A two-helix minibinder against Regulator of microtubule dynamics protein 1

The surface that the binder covered on Regulator of microtubule dynamics protein 1, from Didymodactylos carnosus, was largely helical: a hydrophobic patch edged with charged residues, and a separate polar stretch. Structures and the effects of changes all came from computation, and none was measured experimentally.

Target, possibly one domain of the protein: MARINYKLSEKTRDNRLKKQLIENGFHYVEQALKSGKHNYSVHKWYAILLNAKSQFNSSEEQIQNTFEIKKHFQEAIRLNPTDAMSYYFLGIWHYEVAHLSTWKQRITKLIYGESPQSTIREALKYFILAEEIDPGFYNKNMLMLVKCYYELNAKPLAMEFAKIILEKECKTNEDQEIYNEVIQLIPKIKKLKTFKGQMG

Starting binder, 83 residues: MSKEELEILIKNAKKTLKKLKDKIEDAYDYKKLLLKYYKEGKVSTETVEEILEEMDDFIEETKEKAEKKKEVLKKLEKELKKQ

Backbone model:
């Protein structure tokens, strides 16, 4: 139920219906967690839906939810270390934390006593692990590899994965959106300077 | 440029514009939260002023990106109408 509500919310343009689908999905996973604390999928979907639900919450609630989201993705991985999607979502968590602005980190520390910290390299490690576990499982994971390599000035690797995405068949609207995003990234990647020291 | 290619570019521009607008709104929500903590005496005046300066710079930069994207969107929509 939680997965279906989340998948429908991703396809819905009506923000009110999207919110209802996410809230319904979160309710199901909350109930499942009460008796399913040893089930990796329950932890995974709890974290996914808590993150989606946070987009409709106050900033204070979003900050508090950030730490809980990470905890549940980590637990999903501990319970099933071969689920590529769990690594992908934890990579997303690290990527978003790495992009927190300085003012957001400072406000988070004031409210919560600490701010989550991460780096693009940390996010990259999780996206690489996900791809190694299940090569080609999700075009969005490959897009995140392109973005991380771009931000780290790793031009050859960013271009390699960009080319792989452009060669894949677009089976869904999401695949087409990812393709289009890569097209927009390519000029930026080409502007990166390639230094032998960075390559070797 | 084909009608289909223009529609994709317009859709992507609208998505980017929404994201930029959401970032600005989020920053204003955090500003309210910061000022609440300042009124409660939980943060010094110096600290609040430093954070507000960073937030105002972020908001201004994000508004500039949004205005540039609005101009791109207008041009794409004009081109689509010629089709």
């Amino acid at each position: 139920m939680a997965r279906i509500n989340y998948k429908l919310s991703e396809k819905t343009r009506d923000n009110r219906l999207k919110k209802q689908l996410i809230e319904n999905g979160f309710h199901y996973v909350e109930q499942a967690l009460k008796s399913g604390k040893h089930n990796y999928s329950v932890h995974k979907w709890y974290a996914i839906l808590l993150n989606a639900k946070s987009q409709f919450n106050s900033s204070e609630e979003q900050i508090q939810n950030t730490f809980e989201i990470k905890k549940h993705f980590q637990e999903a991985i501990r319970l099933n270390p071969t689920d590529a999607m769990s690594y992908y979502f934890l990579g997303i968590w690290h990527y978003e934390v790495a992009h927190l602005s300085t003012w957001k980190q400072r406000i988070t520390k004031l409210i919560y006593g600490e701010s989550p910290q991460s780096t693009i390299r940390e996010a990259l490690k999780y996206f690489i692990l996900a791809e190694e576990i299940d090569p080609g499982f999700y075009n969005k994971n490959m897009l995140m590899l392109v973005k991380c390599y771009y931000e780290l000035n790793a031009k050859p690797l960013a271009m390699e994965f960009a080319k792989i995405i452009l060669e894949k068949e677009c089976k869904t609207n999401e695949d087409q959106e990812i393709y289009n995003e890569v097209i927009q990234l390519i000029p930026k990647i080409k502007k990166l300077k390639t230094f032998k020291g960075q390559m070797g | 440029m084909s009608k289909e290619e223009l529609e994709i570019l317009i859709k992507n521009a609208k998505k980017t514009l929404k994201k930029l607008k959401d970032k600005i709104e989020d920053a204003y929500d955090y500003k309210k939260l910061l000022l609440k903590y300042y009124k409660e005496g939980k943060v010094s005046t110096e600290t609040v002023e430093e954070i507000l300066e960073e937030m105002d710079d972020f908001i201004e930069e994000t508004k500039e990106k949004a205005e540039k994207k609005k101009e791109v969107l207008k041009k794409l929509e004009k081109e689509l109408k010629k089709q």

The target's patch comprised Ile63, Trp103, Ile107, Leu110 and Ile111, bordered by Ser59, Glu60, Lys104 and Arg106. Both binder helices lay against it, and the first also reached target Glu177 and Asn180. In each round, a script changed the best design so far, called the parent.

Round 1. The pair p.Tyr30His/p.Met55Ile was expected to make little difference. Binder His30 hydrogen-bonded to target Ser59 but gave up tyrosine's contact with Ile63, while binder Ile55 kept target Trp103 and lost Ile107. Elsewhere, binder Asn12 gained a hydrogen bond and Lys11 lost a salt bridge. Gains and losses may have cancelled, and the parent stayed.

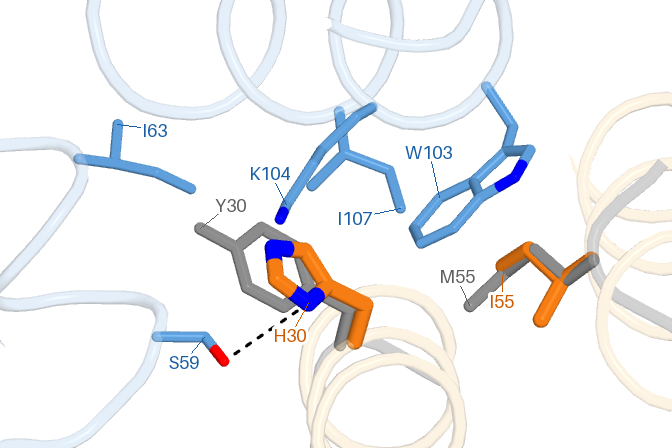
The changes p.Tyr30His/p.Met55Ile near target Ser59, Trp103 and Ile107, with old side chains gray, new ones orange and target residues blue. Here and below, any dashes link polar atoms that lie close in one sampled model; the text follows the consensus of the predictions, so the two can differ.

Round 2. The changes p.Lys15Leu/p.Glu50Asp/p.Glu54Gly/p.Phe58Arg were expected to hurt badly. Binder Asp50 still paired with target Arg106, but the salt bridges from binder position 15 to target Glu177 and from 54 to Arg106 disappeared. Binder Gly54 and Arg58 only grazed target Trp103, so lost packing probably compounded the lost charge pairs. The set was dropped.

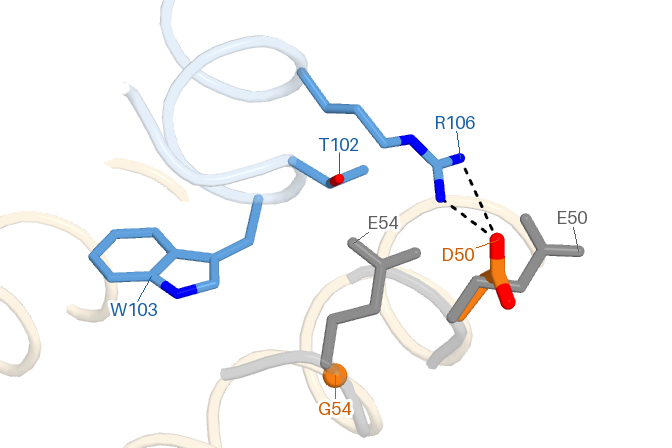
The changes p.Glu50Asp/p.Glu54Gly beside target Thr102, Trp103 and Arg106.

Round 3. With p.Tyr30Phe/p.Phe58Trp, the design was expected to benefit. Binder Phe30 kept tyrosine's contacts with target Ser59, Ile63, Trp103, Lys104 and Ile107, while binder Trp58 added target Ser101 to its packing on Trp103. Shedding a hydroxyl in hydrophobic surroundings, the broader ring, or both could have helped. This became the parent.

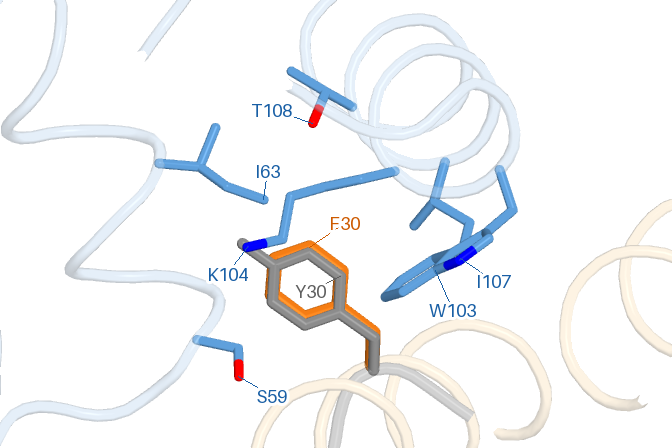
The change p.Tyr30Phe among target Ser59, Ile63, Trp103, Lys104 and Ile107.

Round 4. Next came p.Asn12Phe/p.Asp26Asn, which was expected to help. Where binder Asn12 had only brushed target Asn180, Phe12 packed on Glu181. Binder Asn26 exchanged a salt bridge to target Lys104 for hydrogen bonds to Gln62 and Lys104, plausibly because an amide can both donate and accept. Both changes were carried forward.

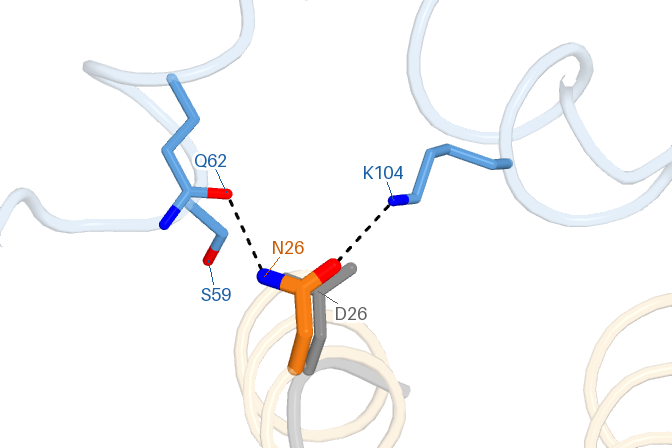
The change p.Asp26Asn beside target Ser59, Gln62 and Lys104.

Round 5. The combination p.Phe12Tyr/p.Glu54Tyr was expected to hurt. Binder Tyr12 packed on target Glu181 as phenylalanine had. Binder Tyr54, however, abandoned the salt bridge with target Arg106 and lay against Thr102. That made position 54 the likelier culprit, though it was not changed alone. The parent was retained.

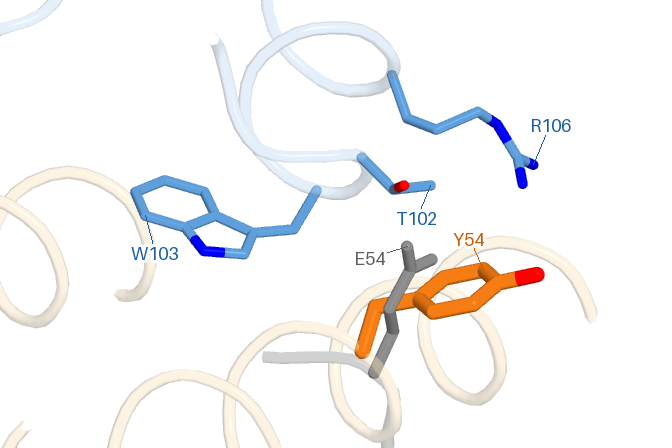
The change p.Glu54Tyr near target Thr102, Trp103 and Arg106.

Round 6. Introducing p.Leu34Val/p.Met55Ala was expected to hurt severely. Binder Val34 still met target Ile107, whereas binder Ala55 kept only Trp103. Ile55 had also lost that Ile107 contact in round 1 without a net penalty, so the contacts alone fell short of an explanation. Shrinking two hydrophobic side chains together may have left a cavity. Neither change was kept.

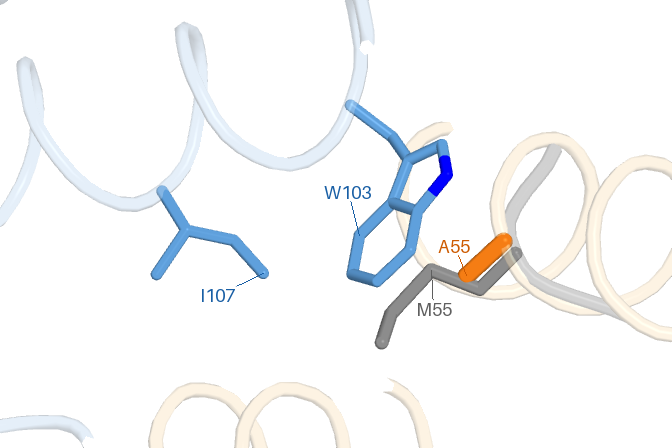
The change p.Met55Ala beside target Trp103 and Ile107.

Round 7. The set p.Lys15Tyr/p.Ala27Ile/p.Leu33Ala/p.Glu54Phe was expected to hurt greatly. No reliable bound arrangement emerged, so new contacts could not be read. In the parent, binder Lys15 and Glu54 had paired with target Glu177 and Arg106, binder Ala27 had touched target Trp103, and binder Leu33 had covered target Ser59, Glu60 and Ile111. Lost charges, crowding or a gap might each have contributed. The parent remained.

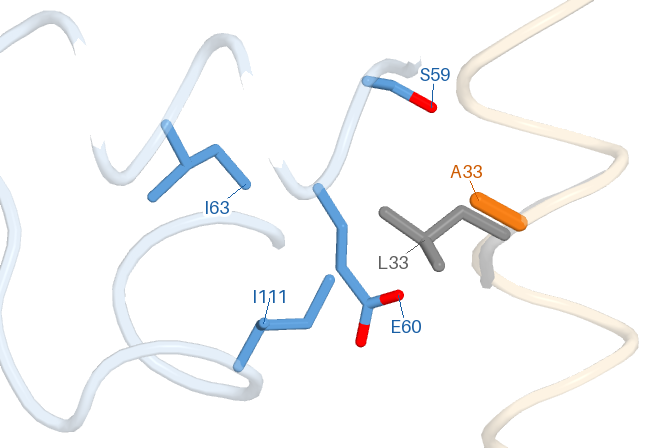
The change p.Leu33Ala, laid onto the parent's pose, near target Ser59, Glu60, Ile63 and Ile111.

Round 8. For p.Phe30Thr/p.Lys36His, the expectation was that it would hurt. Binder Thr30 hydrogen-bonded to target Ser59, as binder Asn26 and Asp29 now did, but stopped packing on target Ile63 and Lys104. Binder position 36 lost its salt bridge to target Glu60, and binder Trp58 left target Ser101. The new hydrogen bonds apparently could not compensate, and the pair was discarded.

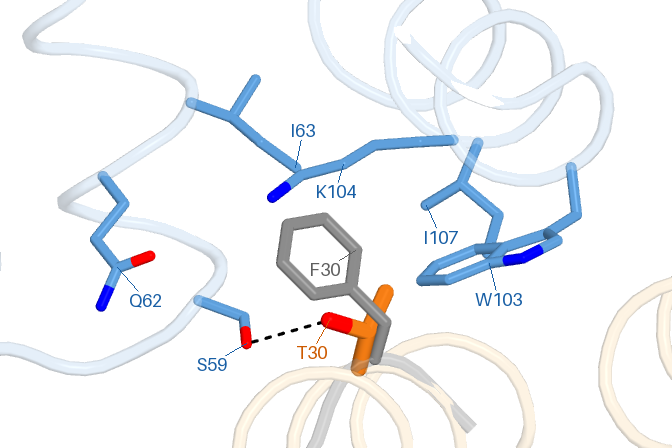
The change p.Phe30Thr among target Ser59, Ile63, Trp103, Lys104 and Ile107.

Round 9. Together, p.Leu9His/p.Phe12Arg/p.Ile51Glu/p.Met55Leu were expected to hurt a great deal. The binder's placement was too uncertain to assign contacts. Previously, binder Leu9 had skimmed target Gln184, binder Phe12 had rested on target Glu181, and binder Ile51 and Met55 had both packed on target Ile107. Putting a charge at 51, against that hydrophobic residue, was one plausible cause. Nothing was carried forward.

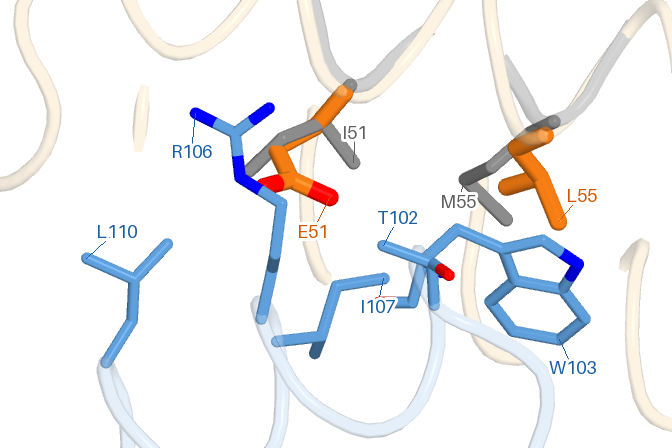
The changes p.Ile51Glu/p.Met55Leu, laid onto the parent's pose, near target Trp103, Arg106 and Ile107.

Round 10. The variant p.Phe30His/p.Leu34Phe/p.Tyr37Val/p.Glu54His was expected to hurt substantially. Binder His30 again traded target Ile63 for a hydrogen bond to Ser59, and binder Phe34 stayed on target Ile107. Binder Val37 lost tyrosine's hydrogen bond to target Glu60, and the salt bridges from binder positions 36 and 54 went too. Binder Thr47 gained a hydrogen bond, but Ile51 left target Ile107. The damage looked cumulative, and the parent stood.

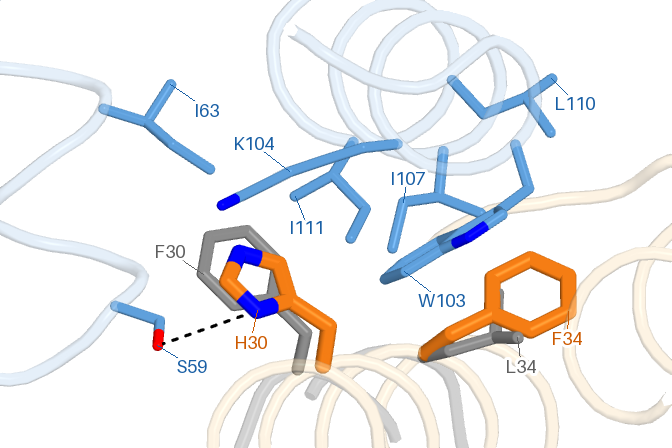
The changes p.Phe30His/p.Leu34Phe near target Ser59, Trp103, Ile107 and Ile111.

Round 11. The changes p.Asn26Asp/p.Phe30Tyr/p.Glu54Leu/p.Trp58Phe were expected to hurt. Three restored starting residues: binder Tyr30 and Phe58 kept the parent's packing partners, while Asp26 regained the salt bridge to target Lys104 but lost Gln62. Binder Leu54 gave up the salt bridge to target Arg106 and made only glancing contacts, so the reversions could not be blamed alone. The parent was unchanged.

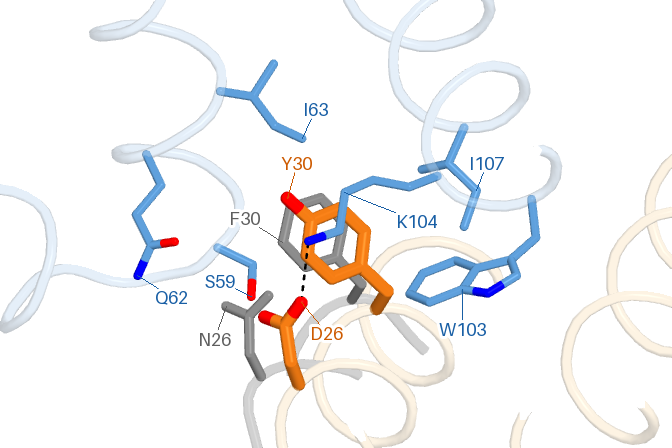
The changes p.Asn26Asp/p.Phe30Tyr near target Gln62, Ile63, Trp103 and Lys104.

Round 12. Applying p.Asn26Val/p.Leu33Glu/p.Ile51Asn/p.Glu54Lys was expected to hurt heavily. No dependable complex was predicted. Judging from the parent, binder Glu33 would have faced target Glu60, and binder Lys54 target Arg106, suggesting repulsion at both. Valine could not supply the side-chain hydrogen bonds of binder Asn26, and binder Asn51 was a polar partner for target Ile107. The set was dropped.

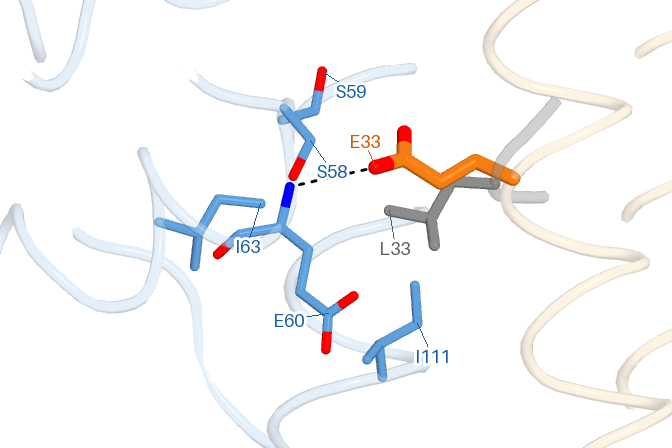
The change p.Leu33Glu near target Ser59, Glu60, Ile63 and Ile111.

Round 13. The set p.Leu9Lys/p.Lys11His/p.Lys36Arg/p.Glu54Asp was expected to help. Binder Lys9, like leucine, scarcely reached target Gln184, and binder Arg36 preserved the salt bridge to target Glu60. Binder His11 replaced a salt bridge to target Glu177 with hydrogen bonding and packing. The shorter binder Asp54 left target Arg106 to pack on Trp103 and hydrogen-bond to its backbone. Close polar fits thus seemed able to replace salt bridges, though no change was isolated. This became the parent.

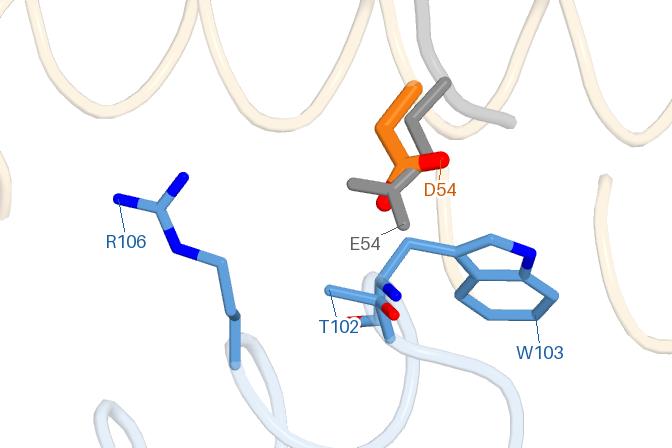
The change p.Glu54Asp beside target Thr102, Trp103 and Arg106.

Round 14. With p.His11Glu/p.Phe30Met/p.Leu33Phe/p.Asp54Leu, the changes were expected to hurt. Binder Glu11 lost target Glu177, perhaps through repulsion. Binder Met30 lost target Ile63 and Lys104, binder Phe33 lost target Ser59, and binder Leu54 lay on target Thr102 without the backbone hydrogen bond. Binder Tyr37 gained target Leu110, but binder Phe12 and Asn26 shed contacts. The parent was kept.

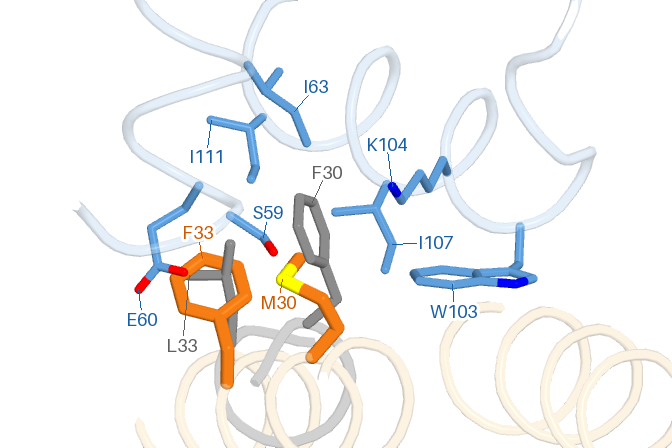
The changes p.Phe30Met/p.Leu33Phe near target Ser59, Ile63, Trp103 and Ile111.

Round 15. The combination p.Lys15Leu/p.Val43Gly/p.Ile51Thr/p.Asp54Ser was expected to hurt. Binder Leu15 lost the salt bridge to target Glu177, and Gly43, in the binder's loop, hardly reached target Leu110. Binder Thr51 kept target Ile107 but not Arg106, which also lost its pairing with binder Glu50. Binder Ser54 lacked aspartate's hydrogen bond. These scattered losses probably added up, and the changes were discarded.

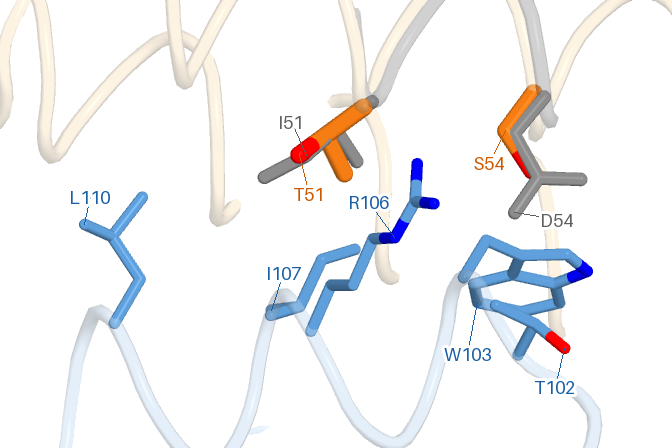
The changes p.Ile51Thr/p.Asp54Ser near target Trp103, Arg106 and Ile107.

The best design came from round 13 and carried p.Leu9Lys/p.Lys11His/p.Asn12Phe/p.Asp26Asn/p.Tyr30Phe/p.Lys36Arg/p.Glu54Asp/p.Phe58Trp. Its interface was predicted confidently, and it was expected to bind far better than the start.

Final binder: MSKEELEIKIHFAKKTLKKLKDKIENAYDFKKLLLRYYKEGKVSTETVEEILEDMDDWIEETKEKAEKKKEVLKKLEKELKKQ

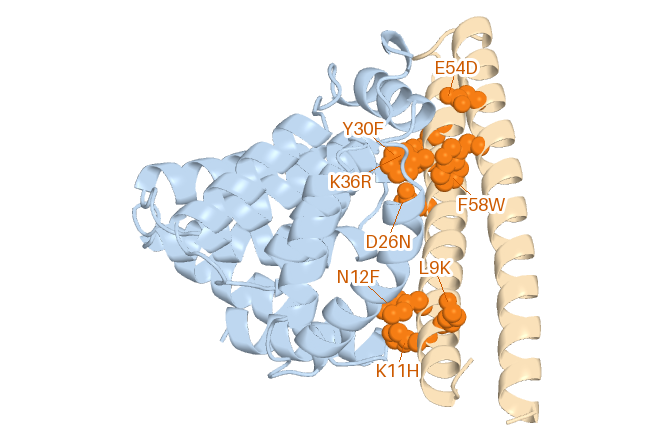
The whole final complex, with the target pale blue, the binder pale orange and side chains that differ from the start as orange spheres.

The predictions favored broad hydrophobic cover of target Trp103, Ile107, Leu110 and Ile111. On the binder, that meant phenylalanine at 30, tryptophan at 58, and retaining Ala27, Leu33, Leu34, Tyr37, Val43, Ile51 and Met55. Around the rim, they favored an amide at binder 26 for target Gln62 and Lys104, a positive charge at 36 for Glu60, an acid at 50 for Arg106, and aspartate at 54 for the Trp103 backbone. Binder His11 and Lys15 suited target Glu177, with Phe12 lying across Glu177, Asn180, Glu181 and Gln184.

Designs predicted to fare worse tended to shrink the hydrophobic side chains, put polar groups at binder 33 or 51, bring like charges together, or remove the acid at 54. Because changes always came in groups, these preferences were inferred from combinations and remained uncertain for any single residue.